Antibody variants against ribosomal silencing factor RsfS

The target is bacterial RsfS: MFLNENSLVIAKIAAAAAEDKKAKDTVILNLSKLTLIADYFVITSGDSEPQLKAISNFIMRKLKENKIRLLHYEGKPETGWILLDYGNVIVHIFSKEKRDFYDLEYIWQEAKKIRLLKRKKILKEGKQ

The starting antibody Fv, numbered sequentially along each chain, is: VH: EVTLKESGPALVKPTQTLTLTCTFSGFSLGIGGLELGWIRQPPGKALEWLANILYGIAKHYNPSLKNRLTISKDTSKNQVVLTMTNMDPVDTATYYCARESVTGINVWGQGTMVTVSS VL: DIQMTQSPSSLSASVGDRVTITCLASEDISKDLAWYQQKPGKAPKLLIYAAKSLYSGVPSRFSGSGSGTDYTLTISSLQPEDFATYYCQQSRRLPLTFGGGTKVEIK

A model of the two together, with the target as the first chain:
Amino acid sequence: MFLNENSLVIAKIAAAAAEDKKAKDTVILNLSKLTLIADYFVITSGDSEPQLKAISNFIMRKLKENKIRLLHYEGKPETGWILLDYGNVIVHIFSKEKRDFYDLEYIWQEAKKIRLLKRKKILKEGKQ
Amino acid sequence: EVTLKESGPALVKPTQTLTLTCTFSGFSLGIGGLELGWIRQPPGKALEWLANILYGIAKHYNPSLKNRLTISKDTSKNQVVLTMTNMDPVDTATYYCARESVTGINVWGQGTMVTVSS
Amino acid sequence: DIQMTQSPSSLSASVGDRVTITCLASEDISKDLAWYQQKPGKAPKLLIYAAKSLYSGVPSRFSGSGSGTDYTLTISSLQPEDFATYYCQQSRRLPLTFGGGTKVEIK
């Protein structure tokens, strides 16, 4: 069901995979009402070239396990920007410095931001 | 198979406005985080970056020429347009359209020579 | 703006020679540096990005090194087709800026 539904599911899988690799400041931007370029951007950061590589590899593995095809790959860990193109979902993996330099969040500041909620068992506390 | 081709006048008189068009194919702006930019080179001199456009909307200009430059995307024609006002003989140069990617400026047009002369 | 100072401005060398070109940035650019080769009448071609990474299809005799403000392009064994002008370029801050170029002439 979720494997075939929509671009938001793809974006959420990518964002969760990034968080599993301790990526920082992961956000999902909803562009679907602003442009035809894509429905969602997933933007995240890593602290080192090995971490950028680990983040990108894990995202690609998780999406492949969900039968989501990578259309285009650009960049390298040493450039501080890796781009994964899944069609209507584009994943941007930055070093801190490159994220500030390109400032995609400012460019798309009118986009609605979606953040993953980390949840514990609600039944244990009665809420979260 | 990314291609870029510049077009525009080869001769411009001082004070006139130059309009250059870059026609691109083999990619869409915005997909893949790609930028198109303009770089010029006066005869026998170094390269000078002029402007770029990110995602077809985010525009950046060389501050030394900021008041003279405008860059825009024509979404219907796979074209990026540069205008430069108040041309002067010192602006005589080859003007390049270029693809600015995360790995550098990796595709260049063939360039178009613009001469500014009375 | 970040100033890029490139040296030497020209050099002559023989086939087989090791050639070294330097590029000095006016502030720390953290390896956000590319090298380009330009032959007469042609557009530049990307050789090296991120200070030391070879672009696809570039011969292994080209190498880049450096950090901070000081960067170097090396051609380990000069070939006749390497006759060209070489430019460094920083991408740390806008505006993007290029070095003044180094013309390599084959003796």

All structures and binding outcomes here are computed predictions, and none comes from an experiment.

VL A50Y enlarges a CDR-L2 alanine that rests against target Glu78. How does it rate as a change to binding? Very harmful, the prediction says, so the starting design remains the parent. The mutant cannot be placed reliably on the target, which leaves its contacts unknown. There may be no room for a tyrosine ring here.

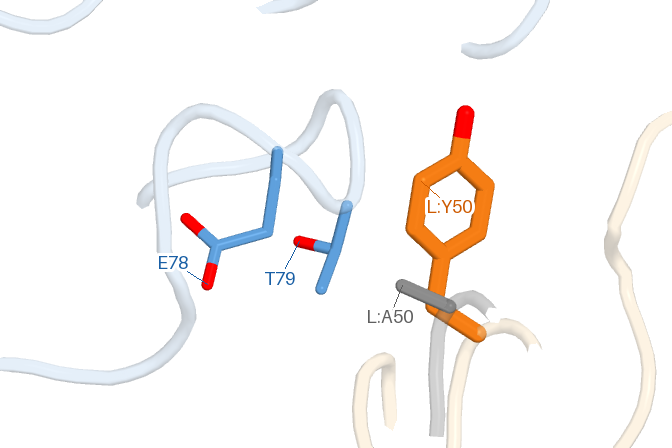
VL A50Y near target Glu78 and Thr79, with the old side chain gray, the new one orange and target residues blue. Only one of the repeated predictions is pictured each time, with dashes for its possible hydrogen bonds; some don't hold up in repeat predictions, and the text doesn't count them.

VH Ile57, in CDR-H2, touches target Ile107 and Trp108. How does the I57V mutant compare with the parent? Its predicted affinity is a close match, and the parent stays. The shorter valine keeps Trp108 but loses Ile107, while VH Tyr55 leaves target Trp108 and VH Val102 leaves target Glu74. These contacts seem to have some slack.

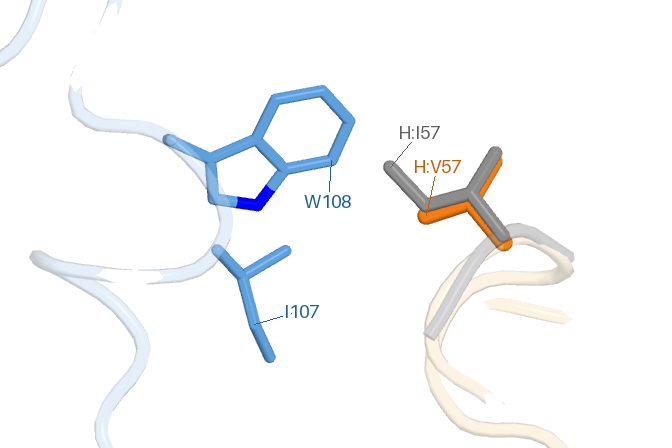
VH I57V beside target Ile107 and Trp108.

VH Val102, in CDR-H3, lies against target Glu74, Gly75 and Trp81. Does binding go down after V102P? No, predicted binding rises sharply, and this mutant becomes the parent. Proline keeps those contacts and adds a backbone hydrogen bond to target Thr79. VH Tyr55 gains a hydrogen bond to target His92, while VH Ser101 loses its own to Glu74. The ring probably holds the loop in a shape that fits.

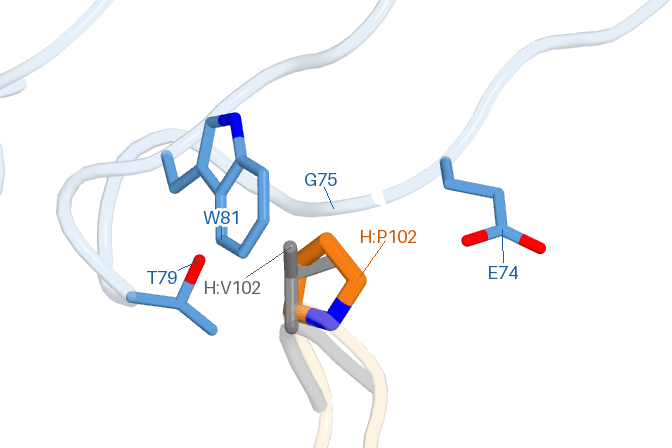
VH V102P with target Glu74, Gly75, Thr79 and Trp81.

VH Gly33, in CDR-H1, only grazes target Leu83. Is G33P an upgrade or a downgrade? A predicted downgrade, so it is dropped. Proline reaches target Trp81, Phe94 and Tyr102, and its neighbours gain contacts too. However, VH Tyr55 loses target Ile37 and its bond to His92, and VH Pro102 loses Glu74. Stiffening this loop may unsettle more valuable interactions.

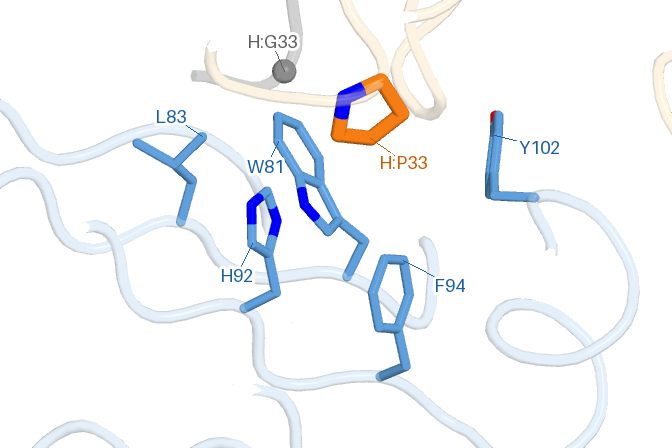
VH G33P among target Trp81, Leu83, His92, Phe94 and Tyr102.

VH Arg99, in CDR-H3, forms a salt bridge with target Glu74. Does R99A weaken the interaction? Yes, the modelled interaction weakens, and arginine stays. Alanine makes no lasting contact with the target, so the missing charge pair is the likely cost.

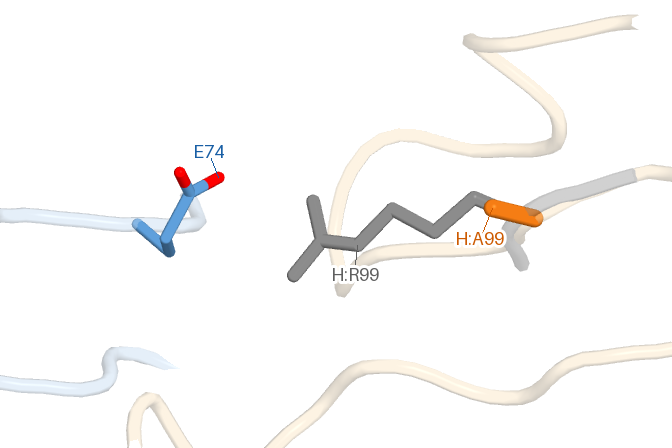
VH R99A beside target Glu74.

VL Leu96, in CDR-L3, has no consistent contact with the target. What impact does L96F have on binding? A positive one is predicted, and the change is carried forward. Phenylalanine reaches Phe101 on a target helix, and the larger aromatic side chain probably fills space that leucine leaves open.

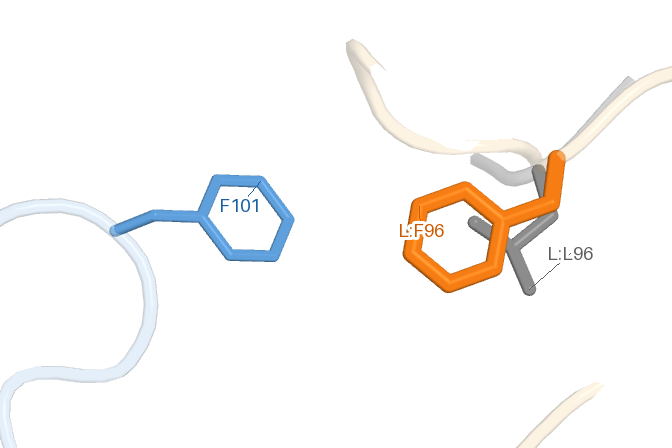
VL L96F beside target Phe101.

VH R99G/S101D replaces the arginine paired with target Glu74 and a serine that now only brushes it. How does this pair rate? As very harmful to predicted binding, and the parent is kept. No dependable bound structure emerges. Losing the salt bridge, putting an acid near Glu74 and loosening the loop with glycine could all contribute.

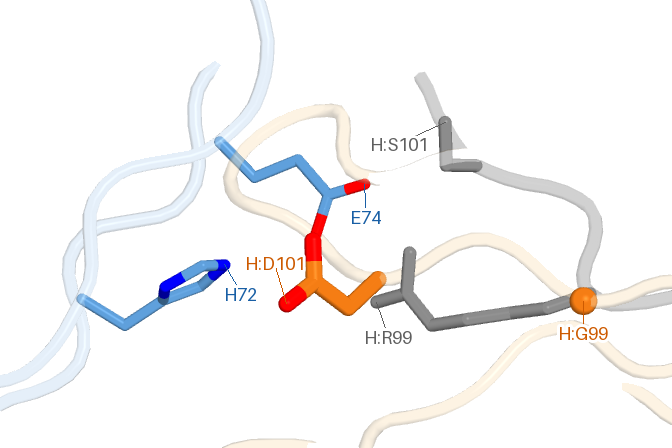
VH R99G/S101D laid onto the parent's pose, with target His72 and Glu74.

In CDR-H1, VH Ile31 skims target Glu74 and Asp85, and VH Glu35 hardly meets target Tyr102. How does I31H/E35I compare with the parent? It comes out ahead in computed affinity and becomes the parent. Histidine settles against target His72 and Asp85, and isoleucine against Trp81 and Tyr102, though VH Tyr55 loses its hydrogen bond to His92. A nonpolar side chain plausibly suits those aromatic rings better than an acid, but neither change is tested alone.

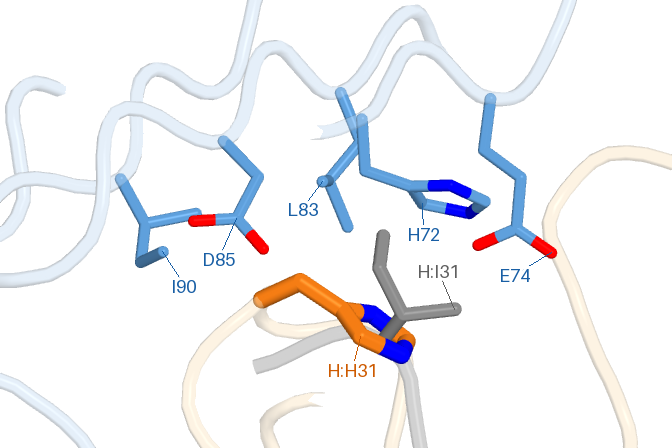
VH I31H with target His72, Glu74, Leu83, Asp85 and Ile90.

VH L29E/H31I replaces a CDR-H1 leucine in faint contact with target Ile37 and returns the histidine lying on His72 and Asp85 to isoleucine. Does binding drop? No, it is predicted to rise, and both changes are kept. VH Glu29 meets target His72, and VH Ile31 now sits on Leu83 and Ile90. VH Leu34 gains target Trp81 and Leu83, and VH Leu54 gains Tyr102 as VH Ile35 loses it. The bond from VH Pro102 to Thr79 also goes. Better nonpolar coverage of the target's strands may explain the pair's gain.

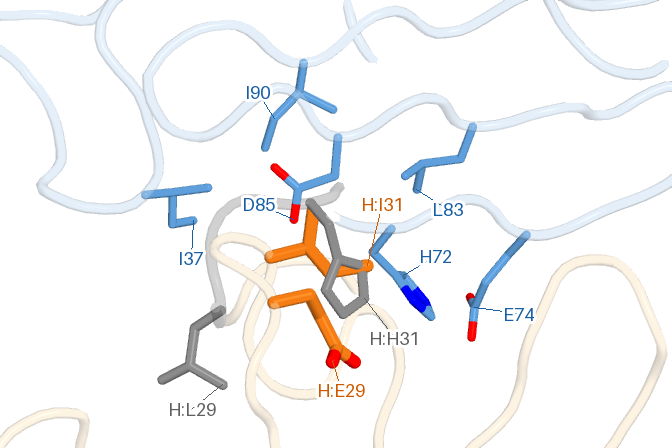
VH L29E/H31I with target Ile37, His72, Leu83, Asp85 and Ile90.

VH Tyr55, in CDR-H2, nestles among target Ile37, Phe41 and Leu104 and again hydrogen-bonds to His92, while VH Arg99 pairs with Glu74. Is Y55M/R99I an upgrade or a downgrade? A steep predicted downgrade, and the parent stands. Methionine keeps the nonpolar partners and adds target Trp108 but loses His92, and isoleucine finds no stable partner. VH Leu34 also leaves target Trp81 and Leu83. Both lost polar interactions may matter, though their shares cannot be separated.

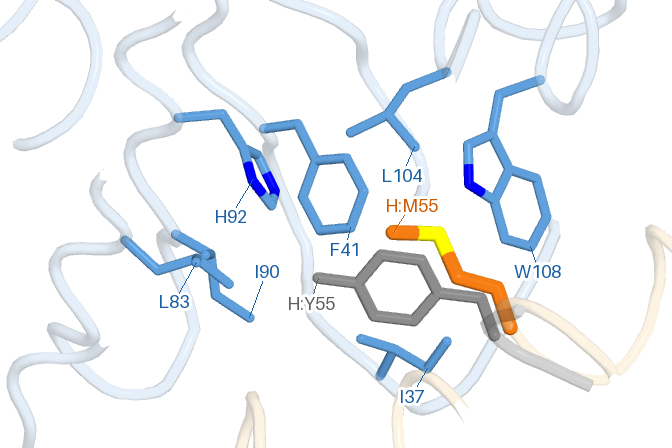
VH Y55M among target Ile37, Phe41, His92, Leu104 and Trp108.

VL Ser53, in CDR-L2, hydrogen-bonds to target Glu78. Does S53L weaken the interaction? No, modelled binding is essentially unaffected, and serine stays. Leucine leans on target Lys76 and Glu78, which perhaps offsets the lost bond.

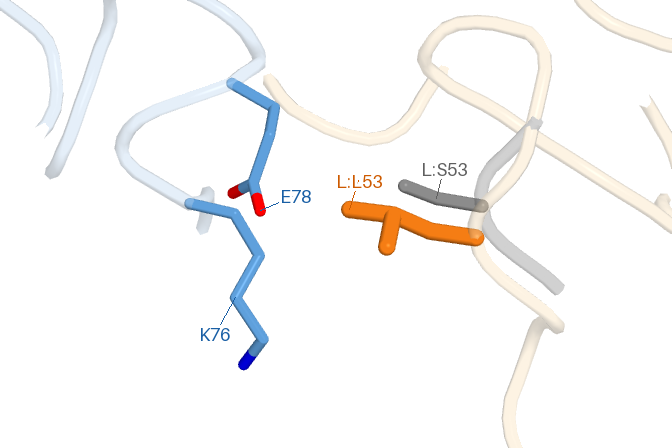
VL S53L beside target Lys76 and Glu78.

VL Asp32, in CDR-L1, makes a salt bridge with target Lys98. What is the impact of D32S? It is predicted to be negative, so the change is left behind. Serine scarcely reaches the lysine, and a new contact between VH Ile31 and target His72 apparently cannot make up for the charge pair.

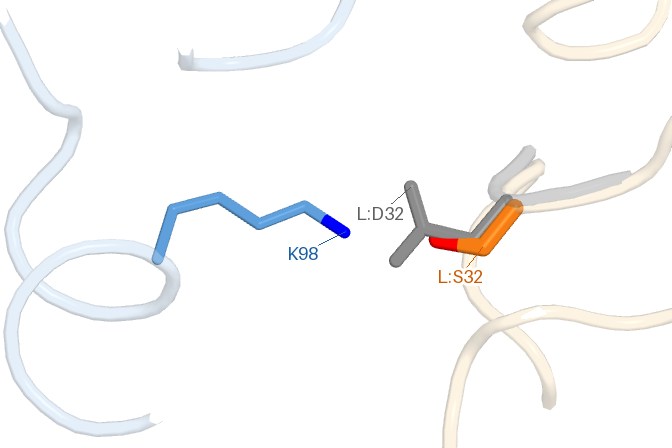
VL D32S beside target Lys98.

In CDR-H3, VH Pro102 covers target Glu74, Gly75 and Trp81, and VH Thr103 touches Gly75. How does P102V/T103S rate? As very harmful to computed binding, leaving the parent in place. Valine holds only Trp81, serine nearly loses Gly75, and VH Leu34 and Leu54 shed contacts too. This fits the earlier benefit of proline, although T103S may share the blame.

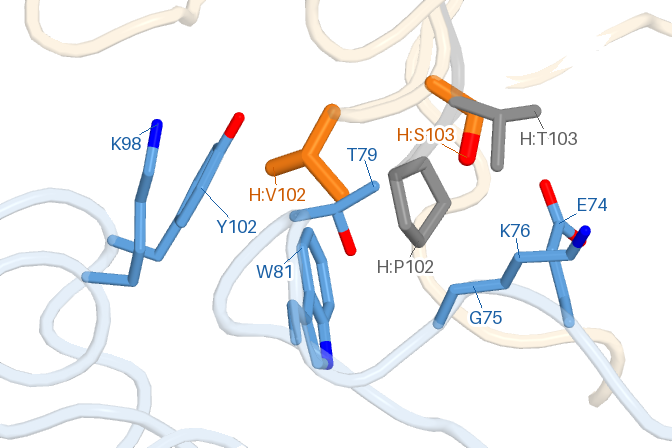
VH P102V/T103S with target residues including Glu74, Gly75, Thr79 and Trp81.

VH R99F/S101H puts rings in place of the arginine bridging to target Glu74 and the serine lightly touching it. How does its affinity compare with the parent's? It is predicted to fall far short and is not kept. Histidine touches and hydrogen-bonds to Glu74, but phenylalanine makes no persistent contact, and VH Pro102 loses Glu74. The new hydrogen bond seems a poor substitute for the salt bridge.

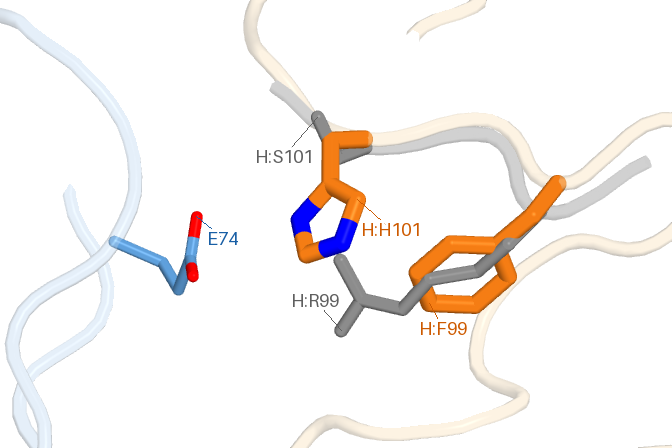
VH R99F/S101H beside target Glu74.

The best design overall carries VH L29E/E35I/V102P and VL L96F, and is predicted to bind far better than the start: VH: EVTLKESGPALVKPTQTLTLTCTFSGFSEGIGGLILGWIRQPPGKALEWLANILYGIAKHYNPSLKNRLTISKDTSKNQVVLTMTNMDPVDTATYYCARESPTGINVWGQGTMVTVSS VL: DIQMTQSPSSLSASVGDRVTITCLASEDISKDLAWYQQKPGKAPKLLIYAAKSLYSGVPSRFSGSGSGTDYTLTISSLQPEDFATYYCQQSRRLPFTFGGGTKVEIK

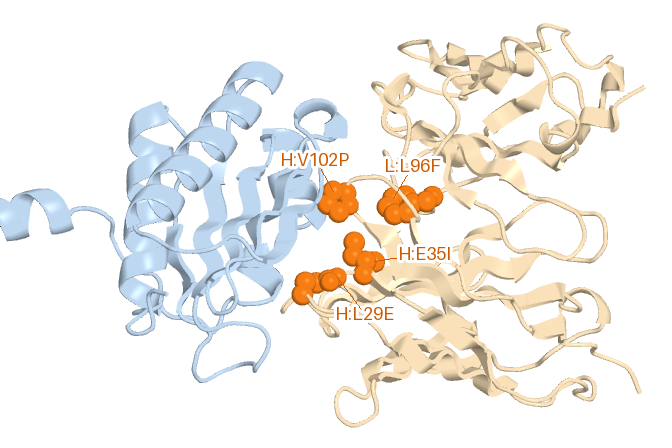
The whole complex, with the target pale blue, the binder pale orange and side chains that differ from the start as orange spheres.

Against RsfS, the predictions favor a broad nonpolar interface supported by charge pairs. They prefer arginine at VH 99 for target Glu74, aspartate at VL 32 for target Lys98, proline at VH 102 against target Gly75 and Trp81, and phenylalanine at VL 96 against target Phe101. With less direct support, they favor nonpolar side chains at VH 31, 34 and 35 over target Trp81, Leu83 and Ile90, and tyrosine at VH 55, which combines nonpolar contact with a hydrogen bond to target His92.

Valine at VH 57 and leucine at VL 53 appear tolerated without benefit. The predictions argue against a bulky ring at VL 50, proline at VH 33, and giving up the salt bridge to either Glu74 or Lys98, even when new contacts form elsewhere.